# A nanobody against TsaB

The surface this nanobody covers spans helices, strands and loops, mixing exposed aromatic rings with charged side chains. It belongs to Bacteroidota TsaB, the dimerization subunit of the tRNA threonylcarbamoyltransferase complex.

Target sequence: MALILSIETATTICSVALHLDGEIRALNSYFLDKSHSSLLQPTIRKMMDDCSFNMADLSAIAVSMGPGSYTGLRIGVSAAKGLCYALDKPLIGINTLSAMAYGVRKNNVRSYWFCPMLDARRMEVYTLLLDDQFNEIKVTHPLIVEEPPFSEYLDKQPVLFFGNGAGKCKEVIKHTNALFLDGIEPSAVYVGDLAYQKFQSRSFEDLAYFEPYYLKEFKATKPKVKV

Starting nanobody: QVQLQESGGGLVQAGGSLRLSCAASGSTFSIDIMGWYRQAPGKEREFVAGIAYDGDTLYADSVKGRFTISRDNDTVYLQMNSLKPEDTAVYYCAALLGGFFGSKSGNLYWGQGTQVTVSS

Folding the sequences together gives this model.
């Protein structure tokens, strides 16, 4: 029996989900400004209570690890790590873009390629490109959308663009095969769906060293005089 | 290539204040994180404070409550209050481009440093 609690805080949406043996049992989503950390612990406790589970019944905690809002991700990762330490349970990290794309693919009957996009400021997005078999054709990277990206792939097959970064790209990405989906938001449901796969393969994060990228880079890196 | 120019260092009495600034130029990508490190004579360089483009901040424990990092676009500031002789160091501006939470890709850039000296 695998009971997995999943946390998604990469954008202004804060959500938590509970999966039992890979099946969704509960989801809470909040579209709140500034309140992620103050809502997260009470929401988790209430969800566990409402589903008649104790916190000790959890098998793992999953968290969306980015890309996304630094503030939001730090809050979610800190909460997930705190639970893992308190409960002595493993941590599962999930790429935010991969989880969004999994949700879109799961709900599609046609063969598409997937291009999730999260807003990164100005005309910049965080993105990746997945084929119809969910293989990563372009790994997660920042992209300045001043010219149509991925034209070699758009020439060959439909690509779905979605996420809060995709809207600003509609006027730039003009192609008959460029399809835009509105209203696609990150969700802990898809974090938990992917986390179940990682749980079954025992693919866990190192709790002591699972930190935001910028914290590790700033603490560990010696200055290079010649850069 | 990103270039970082620090300013605002100097000599100050213990208990005093200084404000460092660092302007970044030459980047086509948004600068994801800006921050400060310091290196005292005979010691290793240490993290002081960092700020992400969305306003998220991190501080070293030794400066919490005394230092405040802030950011206006590609200029980062460090307000240093209640300065102690132990804060004497060369302060280096740092900027991370192309990085994001959960990524190992990114380019970290450093300034030349500005001296802060706190007299007892």
């Amino acid at each position: 029996m695998a009971l997995i609690l999943s946390i998604e805080t990469a954008t202004t949406i804060c959500s938590v989900a509970l999966h039992l043996d890979g099946e969704i049992r509960a989801l809470n989503s909040y579209f709140l400004d500034k309140s992620h950390s103050s809502l997260l612990q009470p929401t988790i406790r209430k969800m566990m209570d409402d589903c008649s589970f104790n916190m000790a019944d959890l098998s793992a905690i999953a968290v969306s690890m980015g890309p996304g809002s630094y503030t939001g991700l730090r809050i979610g990762v800190s909460a997930a790590k705190g639970l893992c330490y308190a409960l002595d349970k493993p941590l599962i990290g999930i790429n935010t873009l991969s989880a969004m794309a999994y949700g879109v693919r799961k709900n599609n009957v046609r063969s598409y390629w997937f291009c999730p996009m999260l807003d990164a400021r100005r005309m910049e997005v965080y993105t990746l490109l997945l084929d119809d078999q969910f293989n990563e054709i372009k790994v997660t990277h920042p992209l300045i959308v001043e010219e149509p990206p991925f034209s070699e792939y758009l020439d060959k097959q439909p690509v779905l663009f979605f996420g809060n970064g995709a809207g600003k790209c509609k006027e730039v990405i003009k192609h008959t095969n460029a399809l835009f989906l509105d209203g696609i938001e990150p969700s802990a449901v898809y974090v938990g769906d992917l986390a179940y796969q990682k749980f079954q393969s025992r693919s866990f994060e190192d709790l002591a060293y699972f930190e935001p990228y910028y914290l590790k880079e700033f603490k560990a890196t010696k200055p290079k005089v010649k850069v | 290539q990103v270039q970082l120019q620090e300013s605002g260092g100097g000599l100050v009495q213990a208990g005093g204040s200084l404000r460092l600034s660092c302007a970044a130029s030459g980047s086509t990508f948004s600068i994801d994180i800006m921050g400060w490190y310091r290196q005292a004579p005979g010691k290793e360089r240490e993290f002081v404070a960092g700020i992400a483009y969305d306003g998220d901040t991190l501080y070293a424990d030794s400066v919490k409550g005394r230092f405040t990092i802030s950011r206006d676009n590609d200029t980062v500031y460090l307000q240093m209050n209640s300065l102690k002789p132990e804060d004497t160091a060369v302060y280096y501006c740092a900027a991370l481009l192309g990085g994001f939470f959960g990524s190992k890709s990114g380019n970290l850039y450093w300034g030349q440093g500005t001296q802060v000296t706190v007299s007892s």

All structures and binding effects here are computed predictions, not experimental findings.

Each mutant is compared with the parent sequence, the best design so far. Numbering runs sequentially along each chain, without an antibody scheme. Replacements are always in the binder, and three-letter names denote target residues unless marked otherwise.

## The helical patches and Pro142

Problem: Does changing leucine 58 to isoleucine and alanine 94 to phenylalanine compromise predicted binding? The original residues rest against Leu215 and Phe218, respectively.

Solution: No, predicted binding improves, and both replacements carry forward. The pose shifts: the isoleucine only grazes Leu215, the phenylalanine meets Phe218, and binder Ile31 gains a backbone hydrogen bond to Arg121. The larger ring may fill space better, but neither replacement is tested alone.

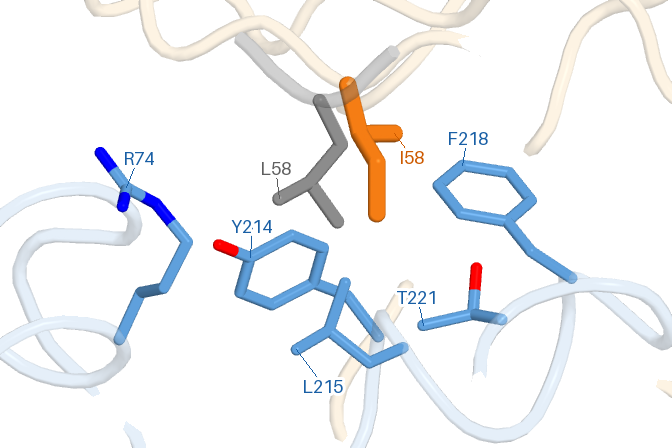
Leucine 58 to isoleucine near Tyr214 and Leu215, with the old side chain gray, the new one orange and target residues blue. In every panel, a dashed line is a polar contact in that particular model; a bond that most other predictions lack is treated as absent in the text.

Problem: Would you expect alanine 52 to glycine, tyrosine 53 to methionine and phenylalanine 94 to leucine to help engagement? The alanine and tyrosine contact Tyr70, the tyrosine also Arg121, and the phenylalanine Phe218.

Solution: No, they are predicted to hinder it greatly. No reliable pose emerges, so lost aromatic packing is only a possible cause.

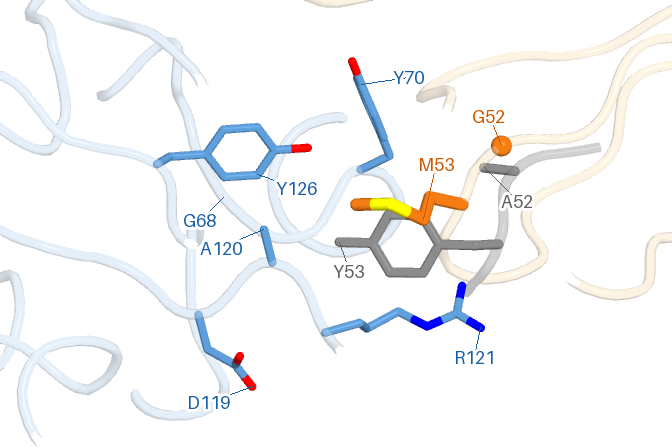
Tyrosine 53 to methionine and alanine 52 to glycine, with Tyr70 and Arg121.

Problem: Does combining phenylalanine 101 to tyrosine, serine 105 to phenylalanine and leucine 108 to isoleucine enhance modelled affinity? In the parent's shifted pose, only position 101 of these has steady contacts, with Tyr126 and Thr140 through Pro142.

Solution: Yes, predicted affinity is enhanced, and this becomes the parent sequence. The tyrosine keeps those partners, the new phenylalanine covers His141 and Pro142, and the isoleucine makes no lasting contact. Added ring packing plausibly contributes.

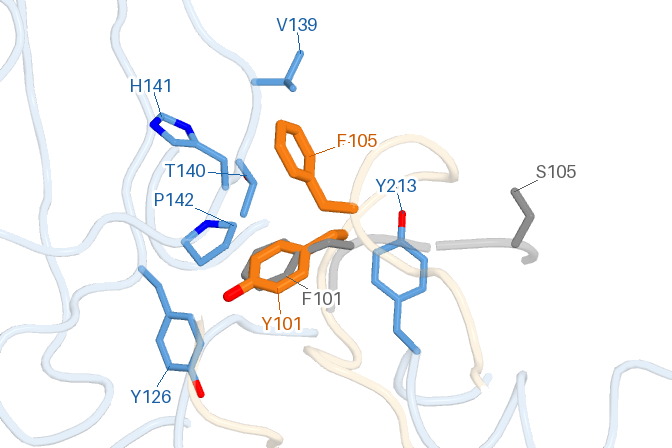
Phenylalanine 101 to tyrosine and serine 105 to phenylalanine, with Tyr126, His141 and Pro142.

## Around Tyr70 and Arg74

Problem: Would one anticipate weaker predicted binding from threonine 28 to isoleucine, aspartate 56 to serine and phenylalanine 94 to alanine? The threonine grazes Ile144, the aspartate contacts Tyr70 and Thr71 and salt-bridges Arg74, and the phenylalanine meets Phe218.

Solution: Yes, predicted binding is much weaker, with no dependable placement. Serine lacks the charge to pair with Arg74 and alanine offers less surface; either could matter.

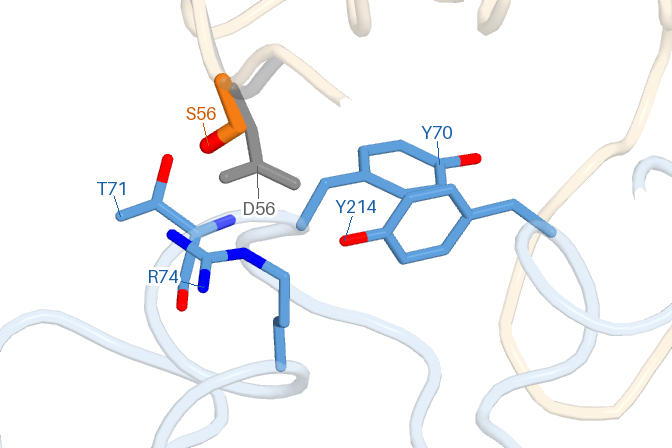
Aspartate 56 to serine, laid onto the parent's pose beside Thr71 and Arg74.

Problem: Does changing threonine 28 to isoleucine, phenylalanine 100 to glutamine and isoleucine 108 to leucine compromise computed binding? Position 28 skims Ile144, 108 has no steady partner, and the phenylalanine nestles among Gly66, Pro67, Gly68, Tyr70, Leu73 and Tyr126.

Solution: Yes, modelled binding suffers severely. Glutamine hydrogen-bonds to the Gly68 backbone but gives up Gly66, Leu73 and Tyr126, and binder Asp32 loses its hydrogen bond to Tyr126. Contacts at 28 and 108 are unchanged. One polar bond probably cannot repay the lost ring packing.

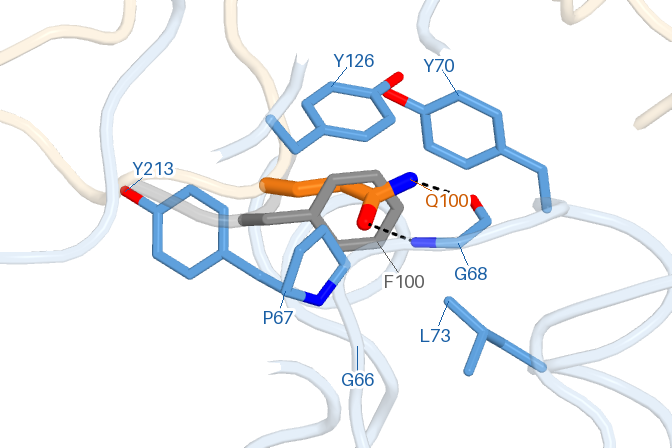
Phenylalanine 100 to glutamine, with Gly68, Leu73 and Tyr126.

Problem: Would you expect alanine 52 to proline and asparagine 107 to lysine to help engagement? The alanine lies against Tyr70; the asparagine has no stable contact.

Solution: No, they are predicted to hinder it. Proline keeps Tyr70 and lysine brushes Tyr213, but the pose moves, and binder Tyr53, Asp56 and Ile58 lose packing on Tyr70, Arg74 and Leu215, respectively. Proline's rigidity may distort CDR2, the second binding loop.

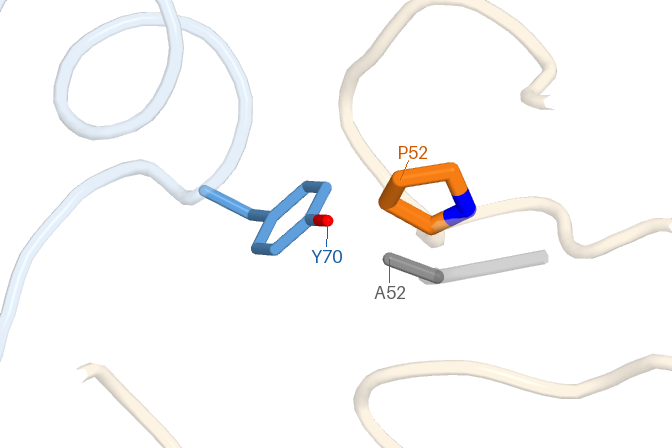
Alanine 52 to proline beside Tyr70.

## The pocket between Pro67 and Tyr126

Problem: Does pairing phenylalanine 100 to glutamine with glycine 106 to alanine enhance predicted affinity? The ring fills this pocket, while the glycine has no regular partner.

Solution: No, computed affinity is sharply diminished. Alanine reaches Glu217, but glutamine again bonds to Gly68 while losing Gly66 and Leu73, suggesting an underfilled pocket.

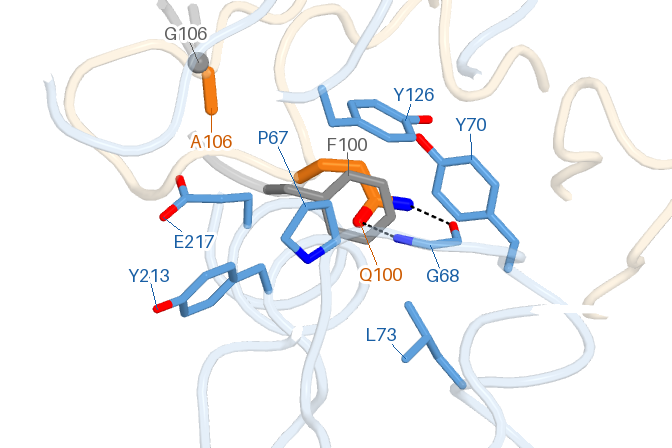
Phenylalanine 100 to glutamine and glycine 106 to alanine, with Gly68, Leu73 and Glu217.

Problem: Would one anticipate weaker modelled binding from just threonine 28 to isoleucine, at the edge of Ile144, and phenylalanine 100 to glutamine, in the pocket?

Solution: Yes, binding is predicted to be far weaker. Isoleucine now packs against Ile144, yet glutamine still misses Gly66 and Leu73. As the replacement shared by three poor mutants, glutamine is the likely cause.

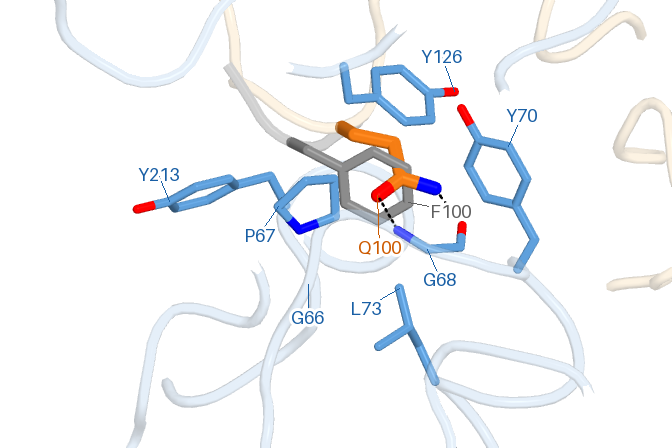
Phenylalanine 100 to glutamine, with Pro67, Tyr70 and Leu73.

Problem: Does changing glycine 99 to glutamine and phenylalanine 100 to arginine compromise modelled binding? The glycine's backbone hydrogen-bonds to Tyr70, beside the pocket-filling ring.

Solution: Yes, predicted binding falls steeply, and the pose is uncertain. The loop may need glycine's flexibility, or the largely nonpolar pocket may resist a charge.

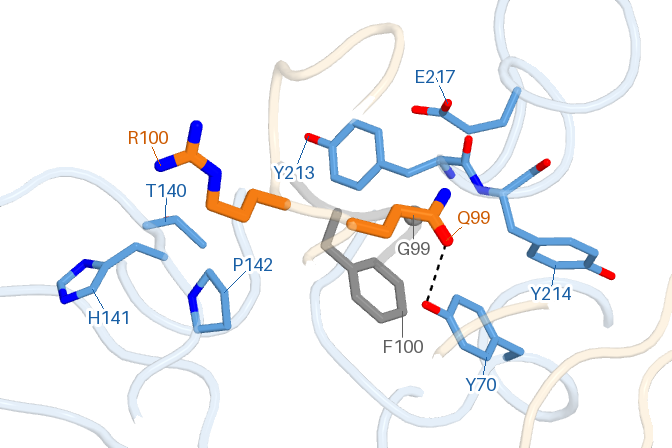
Glycine 99 to glutamine and phenylalanine 100 to arginine, with Tyr70, Pro142 and Tyr213.

Problem: Would you expect phenylalanine 29 to tyrosine and phenylalanine 100 to tryptophan to help engagement? The first ring covers Pro142, Leu143 and Ile144; the second occupies the pocket.

Solution: No, modelled engagement seems unaffected, and the parent sequence stays. Tyrosine keeps the same partners, while tryptophan retains Gly66 and Leu73 and hydrogen-bonds to the Gly68 backbone. Both sites apparently accept another aromatic residue.

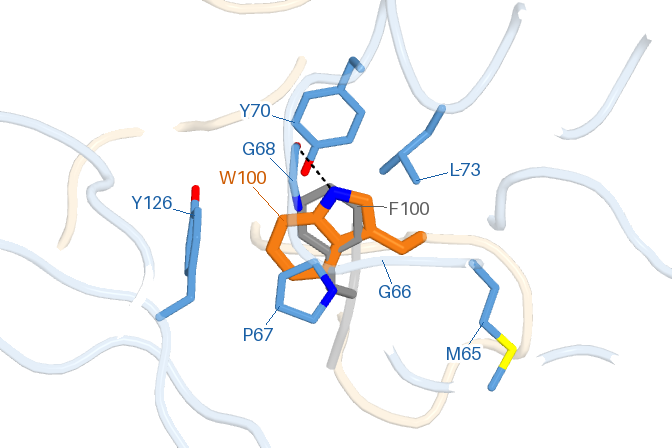
Phenylalanine 100 to tryptophan, with Gly66, Gly68 and Leu73.

Problem: Does combining phenylalanine 100 to leucine with tyrosine 101 to arginine enhance computed affinity? The phenylalanine sits in the pocket, and the tyrosine spans Tyr126 and Thr140 through Pro142.

Solution: No, predicted affinity is greatly diminished, and no trustworthy arrangement appears. Removing neighboring rings may strip too much packing from CDR3, the third binding loop.

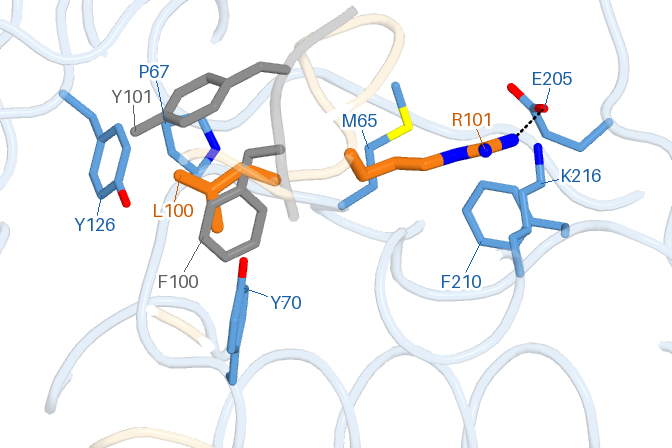
Phenylalanine 100 to leucine and tyrosine 101 to arginine, with Pro67, Tyr70 and Tyr126.

## From Tyr70 to the strands

Problem: Would one anticipate weaker predicted binding from leucine 96 to asparagine and glycine 98 to serine? The leucine has no steady target contact, and the glycine only brushes Tyr70.

Solution: Yes, binding is expected to be much weaker, with the pose unresolved. The contacts do not explain this; perhaps these residues shape CDR3.

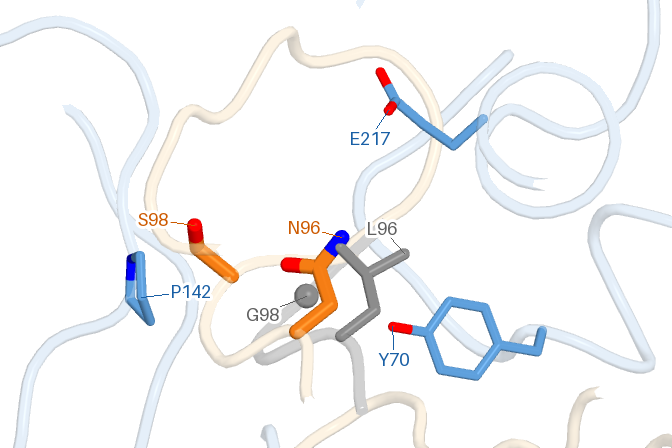
Leucine 96 to asparagine and glycine 98 to serine, with Tyr70, Pro142 and Glu217.

Problem: Does changing tyrosine 53 to glutamate, aspartate 56 to tyrosine and phenylalanine 100 to isoleucine compromise predicted binding? All three touch Tyr70, with further partners including Arg121, Arg74 and Leu73, respectively.

Solution: Yes, computed binding deteriorates badly. The binder cannot be placed reliably, and the lost rings and lost charge are all plausible causes.

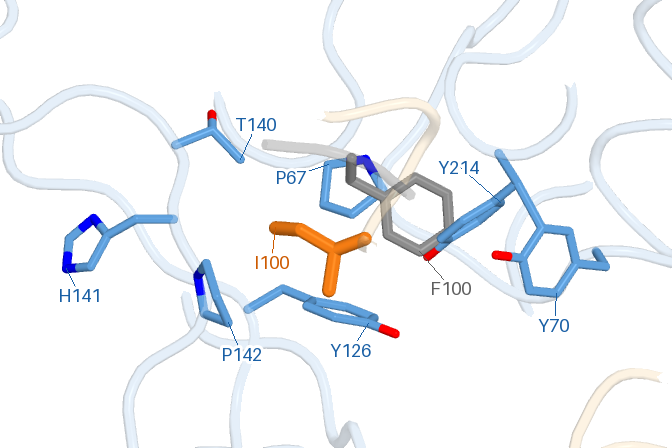
Phenylalanine 100 to isoleucine, with Pro67, Tyr70 and Tyr126.

Problem: Would you expect aspartate 56 to alanine and glycine 99 to serine to help engagement? The aspartate pairs with Arg74, and the glycine's backbone bonds to Tyr70.

Solution: No, they are predicted to hinder it severely, leaving no convincing pose. A missing salt bridge or a strained loop could be responsible.

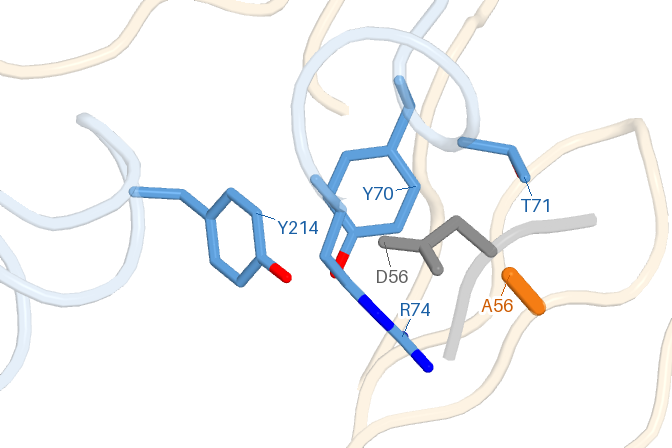
Aspartate 56 to alanine, with Tyr70 and Arg74.

Problem: Does combining aspartate 56 to alanine, phenylalanine 94 to serine and phenylalanine 105 to tyrosine enhance predicted affinity? Their partners include Arg74, Phe218 and His141, respectively.

Solution: No, modelled affinity drops sharply. Alanine keeps only Thr71, serine has no lasting contact, and tyrosine preserves the packing at 105. The backbone of binder Thr57 now bonds to Arg74, apparently without making up for the losses.

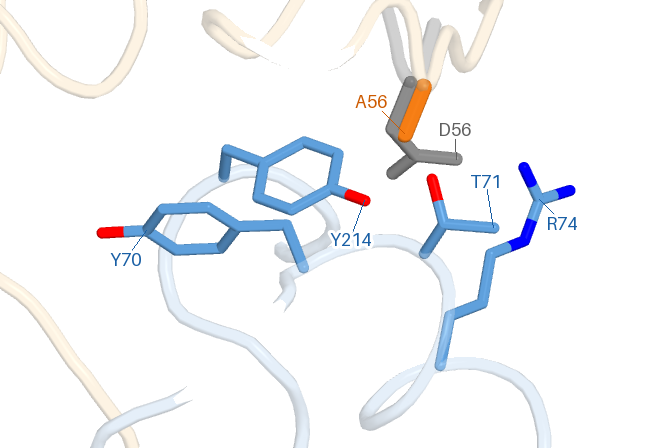
Aspartate 56 to alanine, with Thr71 and Arg74.

Problem: Would one anticipate weaker computed binding from serine 30 to asparagine, glycine 98 to threonine and glycine 106 to leucine? The serine hydrogen-bonds to Glu124 through backbone and side chain, position 98 skims Tyr70, and 106 lacks a steady partner.

Solution: Yes, predicted binding is far weaker, without a settled pose. Bulkier residues might disrupt the Glu124 bonds or crowd CDR3.

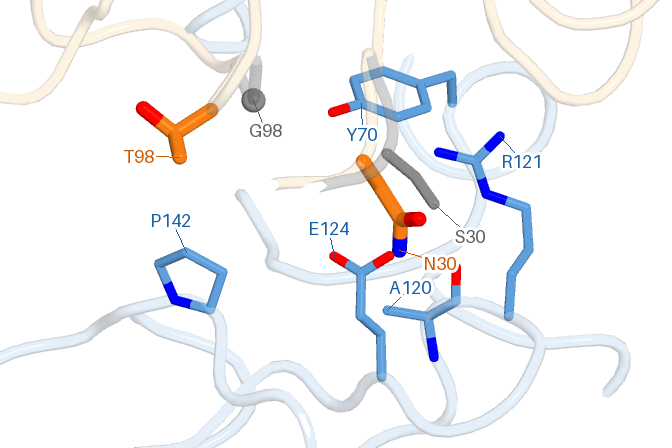
Serine 30 to asparagine and glycine 98 to threonine, laid onto the parent's pose near Glu124 and Tyr70.

Problem: Does changing threonine 28 to isoleucine and serine 103 to tryptophan compromise modelled binding? The threonine grazes Ile144, and the serine has no stable contact.

Solution: No, predicted binding improves greatly, and both replacements are kept. Isoleucine still only grazes Ile144, whereas tryptophan covers Tyr126 and Thr140 through Pro142 and hydrogen-bonds to the Thr140 backbone. Binder Tyr101, previously on that patch, now lies among Met65, Leu73, Val77 and Phe210 through Pro212. Binder Lys104 gains a salt bridge to Glu217, although binder Ile58 leaves Leu215 and binder Phe105 leaves His141. Tryptophan probably drives the gain by letting CDR3 cover more surface, but it is not tested alone.

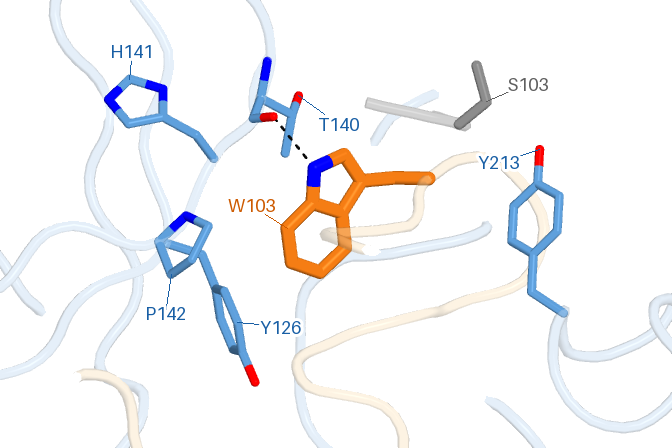
Serine 103 to tryptophan, with the old binder laid onto the new pose near Tyr126, Thr140 and Pro142.

## The whole interface

This last mutant is the best overall, predicted to bind far better than the starting nanobody, with a confidently modelled interface.

Final sequence: QVQLQESGGGLVQAGGSLRLSCAASGSIFSIDIMGWYRQAPGKEREFVAGIAYDGDTIYADSVKGRFTISRDNDTVYLQMNSLKPEDTAVYYCFALLGGFYGWKFGNIYWGQGTQVTVSS

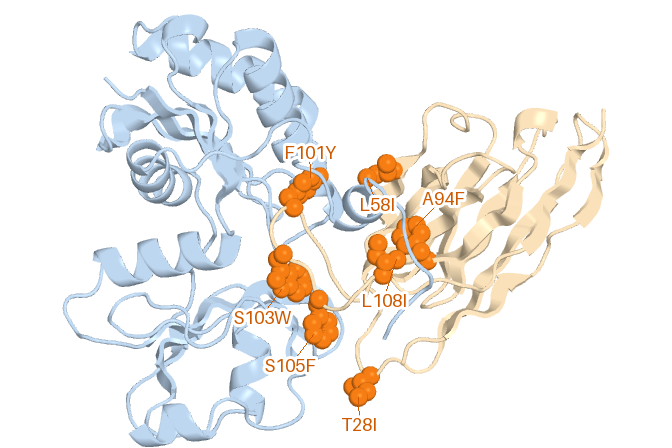
The final complex, with the target pale blue, the binder pale orange and side chains that differ from the start as orange spheres.

The predictions favor an aromatic CDR3: phenylalanine or tryptophan at binder position 100 in the pocket, tyrosine at 101 toward Met65 and Val77, and tryptophan at 103 with a ring at 105 over Pro142. Elsewhere on the binder, they favor aspartate at 56 opposite Arg74 and retaining serine at 30 for Glu124, aspartate at 32 for Tyr126 and Arg121, and rings at 29, 53 and 94, which finish against Ile144, Tyr70 and Tyr214.

They disfavor glutamine at 100 most clearly. Other nonaromatic residues there, loss of the charge at 56, proline at 52, and replacing leucine 96 or glycines 98 and 99 also look best avoided, though each appears only alongside other replacements.